# Side-chain preferences of a nanobody against a sensory transduction regulator

The target was a sensory transduction regulator from Pseudonocardiaceae, or possibly one domain of it: MNTEAADTAELLSRAREALETYLEVHVDDDGALTFSHNGVPCVIQSTQLAEGLTVLSLTCVVGWDLPDDPAFAAKAAERAGQGLFGTLGVQHAERGLDLTLRYAFPAQGLEISALGTLLMLVVSTASQLRAELT

The starting binder was a nanobody: QVQLQESGGGLVQPGGSLRLSCAASGSDSRLYIMGWYRQAPGKQREQVATITRSGGTEYADSVKGRFTISRDNAKNTVYLQMNSLKPEDTAVYYCNALYTSSSGEVVLSWGQGTQVTVSS

This is the structural model for those sequences.
Amino acid sequence: MNTEAADTAELLSRAREALETYLEVHVDDDGALTFSHNGVPCVIQSTQLAEGLTVLSLTCVVGWDLPDDPAFAAKAAERAGQGLFGTLGVQHAERGLDLTLRYAFPAQGLEISALGTLLMLVVSTASQLRAELT
Amino acid sequence: QVQLQESGGGLVQPGGSLRLSCAASGSDSRLYIMGWYRQAPGKQREQVATITRSGGTEYADSVKGRFTISRDNAKNTVYLQMNSLKPEDTAVYYCNALYTSSSGEVVLSWGQGTQVTVSS
């Protein structure tokens, strides 16, 4: 097993262990962690960006079919500026705007409890953003 | 780009059953999560059920015990078995799928919807 595969598998295993105290987490056969929380579909992936730099990447799809107008985009941008953990993105889709919350970070060496706290902060923020903006 | 096509909607009496199907095509991407959402007139689109590739499910409280989601990964198809249907289940039902696009972005795609009407 090469170093990249071992490092990403290790981080995903630790993320799974950390999250399983809070919610049911499922493992895809490519190793990604998948779950839905309060109607928000989420996936956690791991990527090695360089030797010694392996990151976890959490994506939550917060909203869809939102008004495709400048006033809404401005509202979303202002709300994004108030966030602590995660990048709120606005993307054009077939029927309007989609909202995503994305957070990527180097997670090697984090204690399981700290990792779980951080991941749940993002997941909870995604649920809150859905309630506020959709 | 993933394309989703729902089928199986229709008119049914209260207490009846329907089975919805949704086939995904046009993708060599892994479909991490597939789901069913519904939208009644004047209301927001709400989750009904979701299912991961490994079979993990989440249901809305209003449908627990009456609806069952399943998927066939070989056919990239998700199903919704709806039993004990009530008038409040009347809505357009939308299928979705969460996947990584060819550009590397995590994307949620939607079908066009299928009408389910429950009336006496």
């Amino acid at each position: 097993m090469n170093t990249e595969a071992a490092d990403t598998a290790e981080l995903l295993s630790r993320a799974r262990e950390a999250l399983e105290t809070y919610l049911e987490v499922h493992v895809d056969d490519d190793g990604a962690l998948t779950f839905s929380h309060n109607g928000v579909p989420c996936v956690i992936q791991s990527t090695q960006l360089a030797e010694g730099l392996t990151v976890l990447s959490l994506t939550c799809v917060v909203g869809w079919d939102l008004p495709d107008d400048p006033a809404f985009a401005a509202k979303a941008a202002e709300r994004a500026g108030q966030g602590l953990f995660g990048t709120l993105g606005v993307q054009h889709a077939e029927r309007g705007l989609d909202l995503t919350l994305r957070y990527a970070f180097p997670a090697q060496g984090l204690e399981i409890s700290a990792l779980g706290t951080l991941l749940m902060l993002v997941v909870s923020t995604a649920s809150q953003l859905r309630a506020e903006l959709t | 780009q993933v394309q989703l096509q729902e089928s199986g909607g229709g008119l049914v009496q209260p207490g009846g059953s329907l089975r919805l199907s949704c086939a995904a095509s046009g993708s060599d991407s892994r479909l991490y999560i597939m789901g069913w959402y519904r939208q009644a007139p004047g209301k927001q689109r709400e989750q009904v059920a979701t299912i991961t590739r490994s079979g993990g499910t989440e249901y809305a409280d209003s449908v627990k015990g009456r609806f069952t989601i399943s998927r066939d990964n070989a056919k990239n198809t998700v199903y919704l078995q709806m039993n004990s249907l009530k008038p409040e289940d009347t809505a357009v039902y939308y299928c979705n799928a969460l996947y990584t696009s060819s550009s590397g972005e995590v994307v949620l795609s939607w079908g066009q919807g299928t009408q389910v009407t429950v009336s006496s």

The site comprised target strands bearing H26, T34, P41, V43, Q45, V61, D98 and R102, an acidic stretch from D28 to D30, and loop residues including W64, D65 and R95. All three of the nanobody's complementarity-determining regions (CDRs) met this surface, as did part of its framework. Numbering is sequential along each chain and follows no antibody scheme. All structures and outcomes were computed, and none was confirmed by experiment. Each candidate was made from, and compared with, the best design so far, called the working design.

## The strand surface from target H26 to Q45

The first candidate carried S54D+L98I. Binder S54 in CDR2 had only grazed target H26 and V27, while L98 in CDR3 had rested on target P41 and V43. Once these edits were made, the predicted interaction was strengthened, and both were kept. The new aspartate lay against target H26 and hydrogen-bonded to it, and the isoleucine retained target P41 while exchanging V43 for V61. Either a polar partner for the histidine or a better hydrophobic fit could have explained the gain.

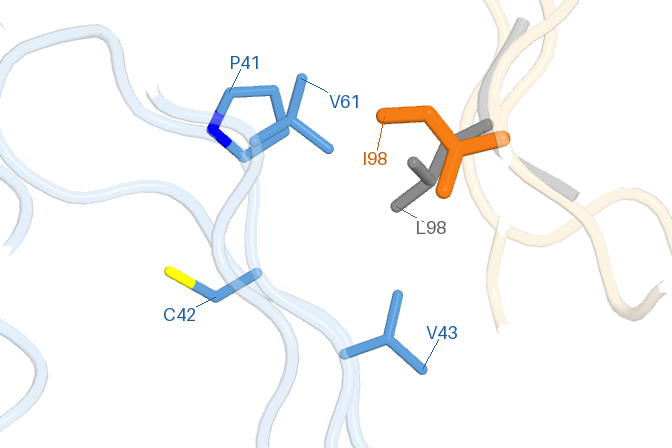
Binder edit L98I, with the old side chain in gray, the new one in orange, and target P41, C42, V43 and V61 in blue. In every panel, a dashed line is a polar contact in that particular model; the discussion ignores those that don't recur across predictions.

I33V shortened a CDR1 side chain that had touched target T34 and P41. For this variant, the predicted affinity declined, and I33 stayed. Valine reached only target T34, suggesting that isoleucine's extra carbon helped span the distance to the proline. Binder R30 also lost its salt bridge to target D28.

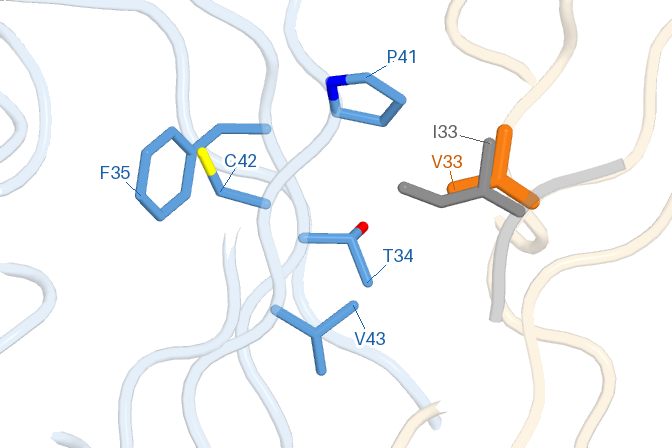
Binder edit I33V beside target T34, F35, P41 and V43.

T50W+D54I altered CDR2, where T50 had been in marginal contact with target S36 and D54 had bonded to target H26. After these edits, the binder showed a computed loss in affinity relative to the working design, and neither was kept. Tryptophan settled against target S36 and P41, but isoleucine merely skimmed target H26 through D29. Losing the histidine bond may have outweighed the added packing, although the bulky tryptophan could have carried its own cost.

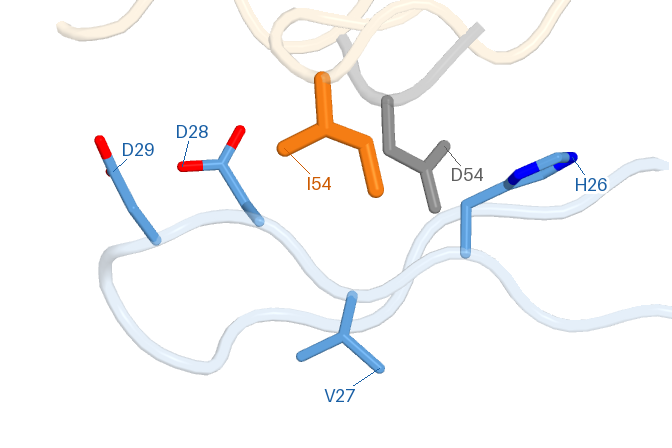
Binder edit D54I near target H26, V27, D28 and D29.

I98V trimmed the binder residue lying on target P41 and V61. After this edit, the binder was predicted to bind about as before, and I98 remained. Valine kept both contacts, so either β-branched side chain appeared adequate for this nonpolar patch.

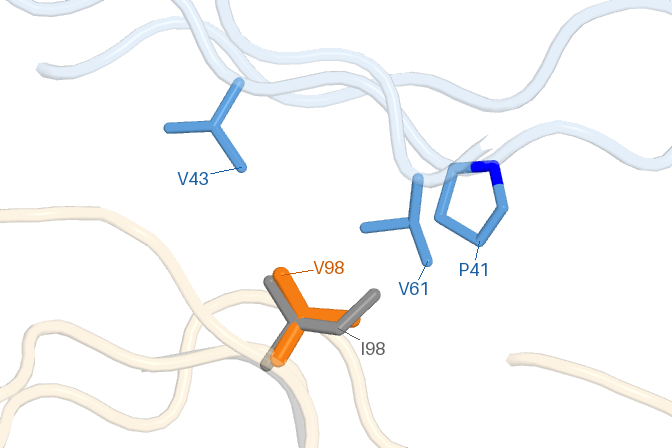
Binder edit I98V with target P41, V43 and V61.

T100S removed a methyl group from a CDR3 residue hydrogen-bonded to target Q45. Once it was made, the modelled interaction was strengthened, and the edit was carried forward. Serine itself scarcely reached target Q45, which bonded instead to the backbone of binder G104. The smaller residue may have let the loop sit more comfortably against the strand.

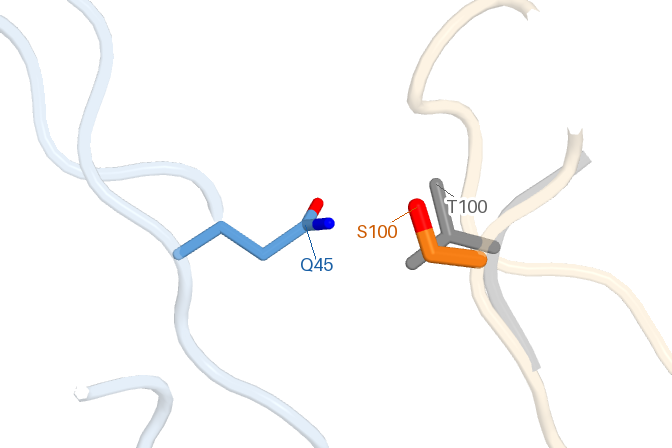
Binder edit T100S next to target Q45.

## The target's acidic stretch and neighbouring strands

Y32L replaced a CDR1 tyrosine that had lain across target D28, D30, A32, T34 and V43 and hydrogen-bonded to target D30 and Q45. For this variant, the predicted affinity declined sharply, and it was set aside. Of those partners, leucine kept only V43, and the bond from binder G104 to target Q45 also disappeared. An aliphatic side chain apparently could not replace a broad ring with a polar tip.

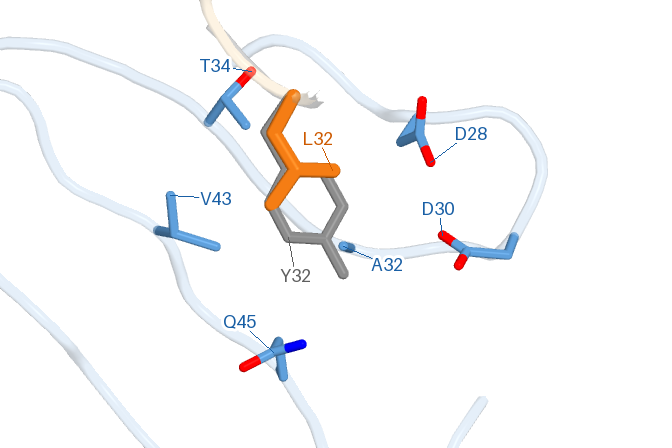
Binder edit Y32L among target D28, D30, A32, T34, V43 and Q45.

Y32M+G56I changed the same tyrosine together with a CDR2 glycine that had just brushed target H26. After these edits, the binder showed a large loss in predicted affinity, and both were discarded. Methionine touched target T34 and V43 without the tyrosine's hydrogen bonds, and binder E105 lost its salt bridge to target R102. The isoleucine added packing against target E24, V25 and H26, which presumably could not make up for the missing tyrosine.

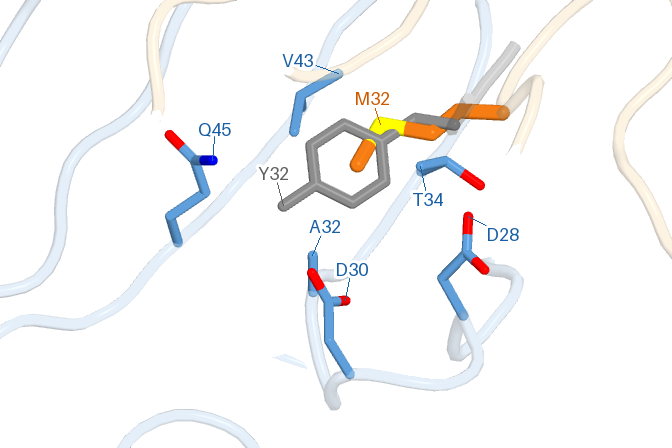
Binder edit Y32M with target D28, D30, T34, V43 and Q45.

In R53N+I98F, the binder's original arginine had formed a salt bridge with target D28, and its isoleucine had covered target P41 and V61. With both edits, the binder was expected to bind more loosely, and the working design stood. Asparagine still touched target D28 but lacked the charge to pair with it, while phenylalanine kept the isoleucine's partners. The lost salt bridge or crowding by the ring might have been responsible, and binder G104 again lost its bond to target Q45.

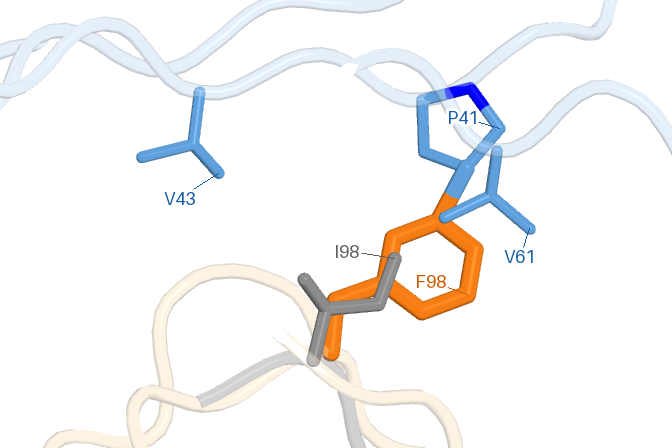
Binder edit I98F beside target P41, V43 and V61.

Y32T put a small hydroxyl-bearing residue in place of the binder tyrosine that linked target D30 and Q45. Once it was made, the computed interaction was severely undermined, and the edit was dropped. Threonine contacted only target D28 and T34 and formed neither hydrogen bond. A hydroxyl seemed to be of little use without the ring's reach.

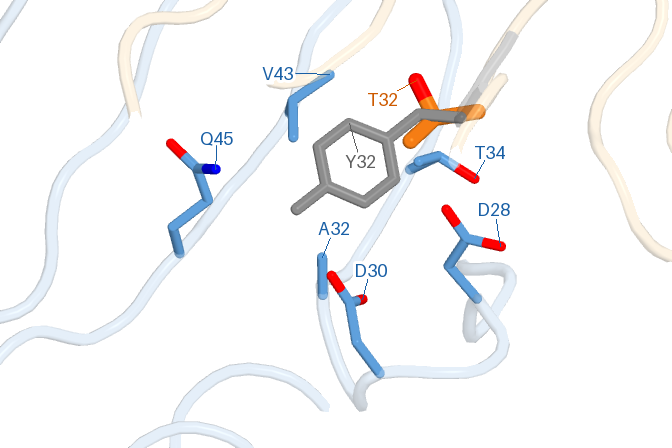
Binder edit Y32T near target D28, D30, T34 and Q45.

Y32I exchanged that tyrosine, with its contacts from the target's acidic stretch to Q45, for a branched hydrophobic residue. For this variant, the predicted affinity fell steeply, and Y32 was retained. The binder could not be placed reliably on the target, so no contacts were available to explain the result.

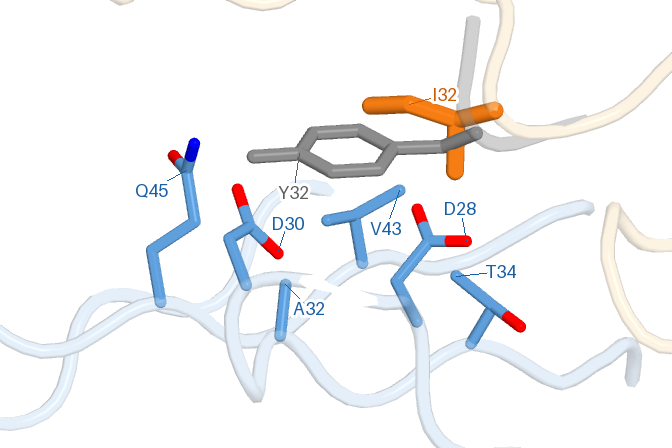
The site of binder edit Y32I, with target D28, D30, T34, V43 and Q45.

R53Y replaced the CDR2 arginine paired with target D28. After this edit, the binder showed approximate parity with the working design in predicted affinity, and R53 stayed. Tyrosine lay against target D28 and D29 and hydrogen-bonded to the latter, while binder D54 gained a bond to the backbone of target V27. These contacts plausibly compensated for the salt bridge.

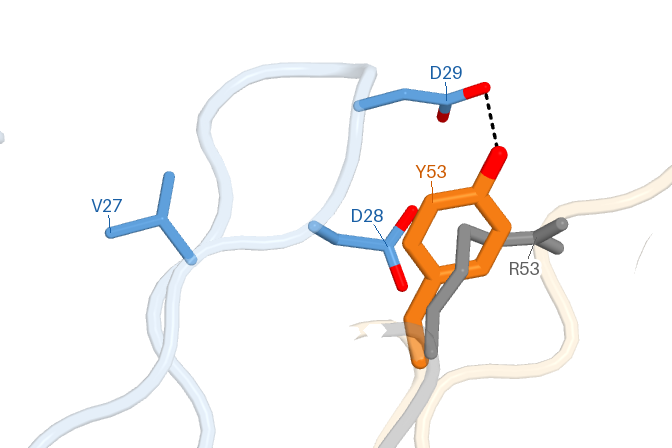
Binder edit R53Y beside target V27, D28 and D29.

## The flanks at target D98 and H26, and the strands between

L108Q changed a CDR3 leucine that had made only glancing contact with target V61 and D98. After this edit, the binder was predicted to bind more tightly, and Q108 joined the working design. Glutamine hydrogen-bonded to target D98. Its amide probably suited the neighbouring carboxylate better than a poorly packed hydrocarbon had.

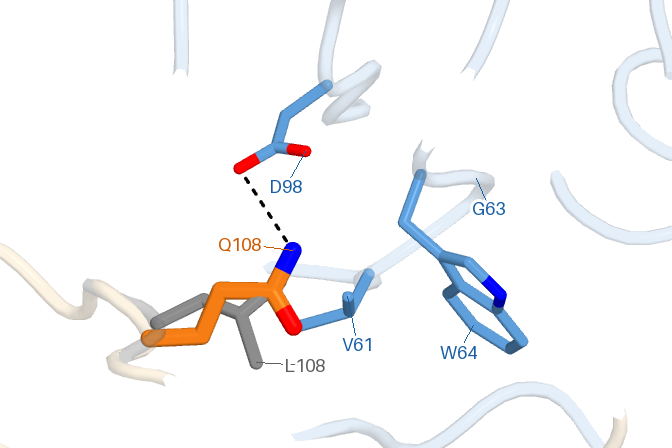
Binder edit L108Q with target V61, G63, W64 and D98.

T52V+E58G altered CDR2, where T52 had leaned on target H26 and E58 had hydrogen-bonded to target S36. Once both edits were made, the modelled interaction was strengthened, and the pair was adopted. Valine packed against target H26 and T34, whereas glycine made no lasting contact. In the binder framework, Q39 gained a hydrogen bond to target D65, and Q47 engaged target W64 and the backbone of target G39. Better packing by valine, or closer seating of the framework without the glutamate, could have accounted for the gain.

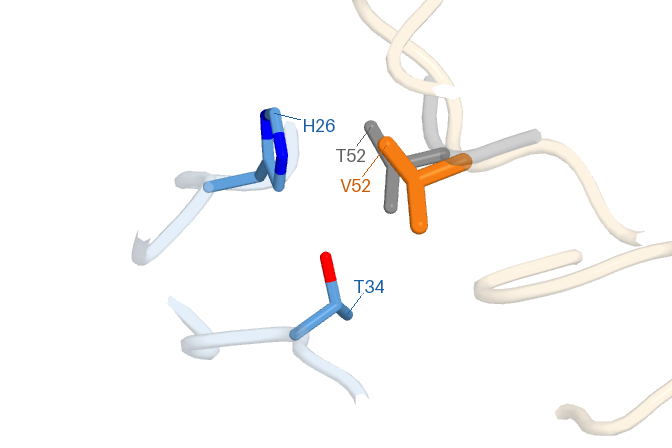
Binder edit T52V beside target H26 and T34.

V106E+V107Y changed adjacent CDR3 residues. Binder V106 had nestled against target V43, Q45 and T59, with its backbone bonded to target R102, which binder V107 had hardly touched. For this variant, the computed affinity declined greatly, and neither edit was kept. No dependable bound arrangement emerged. Placing a charge against a partly nonpolar surface was a plausible cause, but an effect of the tyrosine could not be excluded.

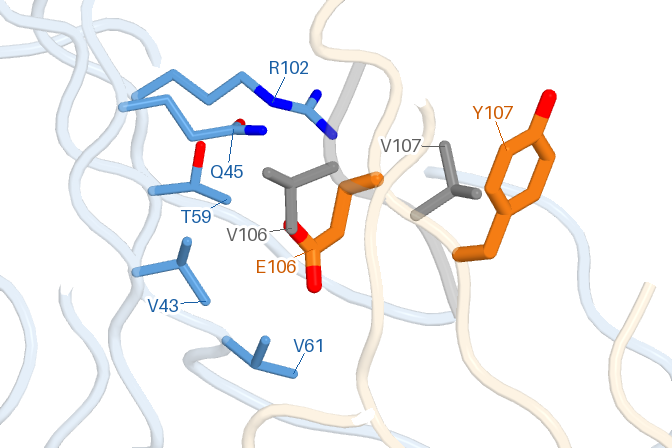
The site of binder edits V106E+V107Y, with target V43, Q45, T59, V61 and R102.

V52Q+I98F enlarged two binder residues, the valine on target H26 and T34 and the isoleucine on target P41 and V61. After these edits, the binder showed a large predicted loss in affinity, and the candidate was rejected. Both new residues kept those partners, and glutamine even added a hydrogen bond to target T34. However, binder Y32 lost its bond to target Q45, and binder Q47 parted from target W64, suggesting that added bulk at one or both positions had shifted the interface.

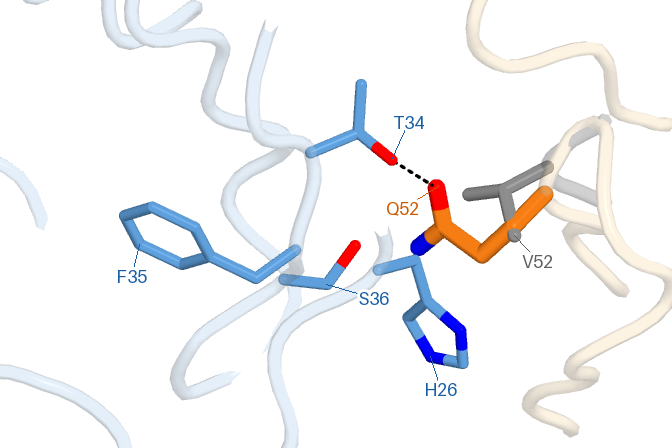
Binder edit V52Q near target H26, T34, F35 and S36.

I33L+V52D replaced the binder isoleucine spanning target T34 and P41 and the binder valine spanning target H26 and T34. After these edits, the binder was expected to bind far more loosely, and both were abandoned. Leucine lost target P41, and aspartate hydrogen-bonded to target H26 but left T34. Binder Q47 also lost its contacts with target G39 and W64. The new polar bond seemed a poor exchange for this packing, though the edits' effects were not separated.

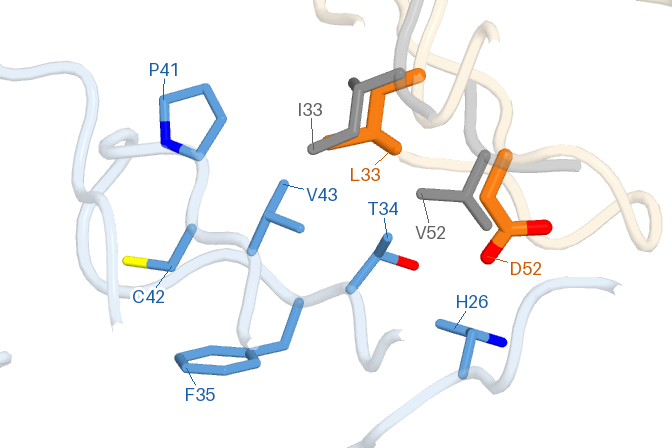
Binder edits I33L+V52D with target H26, T34, P41 and V43.

Y32I was tried again in the updated working design, where the binder tyrosine still covered target D28, D30, A32, T34 and V43 and bonded to target D30 and Q45. Once it was made, the predicted interaction was heavily undermined, and the tyrosine stayed. Again, no trustworthy placement was found, so the intervening gains had apparently not made this residue dispensable.

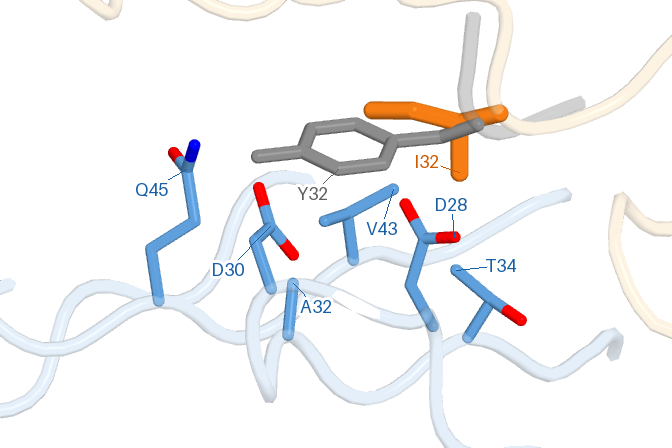
The site of binder edit Y32I, among target D28, D30, A32, T34, V43 and Q45.

## The interface as a whole

The best design carried T52V+S54D+E58G+L98I+T100S+L108Q. Its interface was modelled with confidence, and its predicted binding was far better than that of the starting nanobody.

Its sequence was: QVQLQESGGGLVQPGGSLRLSCAASGSDSRLYIMGWYRQAPGKQREQVATIVRDGGTGYADSVKGRFTISRDNAKNTVYLQMNSLKPEDTAVYYCNAIYSSSSGEVVQSWGQGTQVTVSS

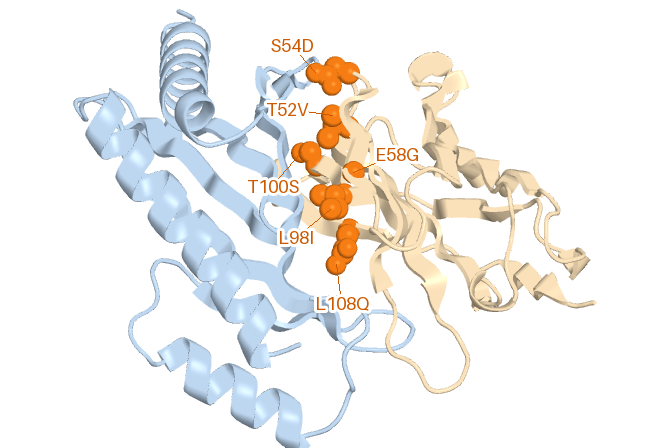
The whole final complex, with the target in pale blue, the binder in pale orange, and side chains differing from the start as orange spheres.

The predictions most clearly favored tyrosine at binder position 32, where it packed broadly and bonded to target D30 and Q45. Along the target's strands, they favored compact, β-branched hydrophobic residues on the binder: I33 against T34 and P41, V52 against H26 and T34, isoleucine or valine at 98 against P41 and V61, and V106 against V43, Q45 and T59. Serine was preferred to threonine at binder position 100.

Around this core, the favored designs matched polar target groups with polar partners: binder Q108 with target D98, binder D54 with target H26, and arginine or tyrosine at binder position 53 with the acidic stretch. The best also had glycine at binder position 58 and framework contacts with target W64, D65 and R95. The evidence for binder positions 52, 54, 58 and 106 came only from paired edits.

The predictions argued against replacing binder Y32 with aliphatic or small polar residues and against shortening binder I33. Less certainly, they disfavored phenylalanine at binder position 98, glutamine or aspartate at 52, and glutamate at 106. Added contacts were not enough to improve predicted binding in candidates that also disturbed the core.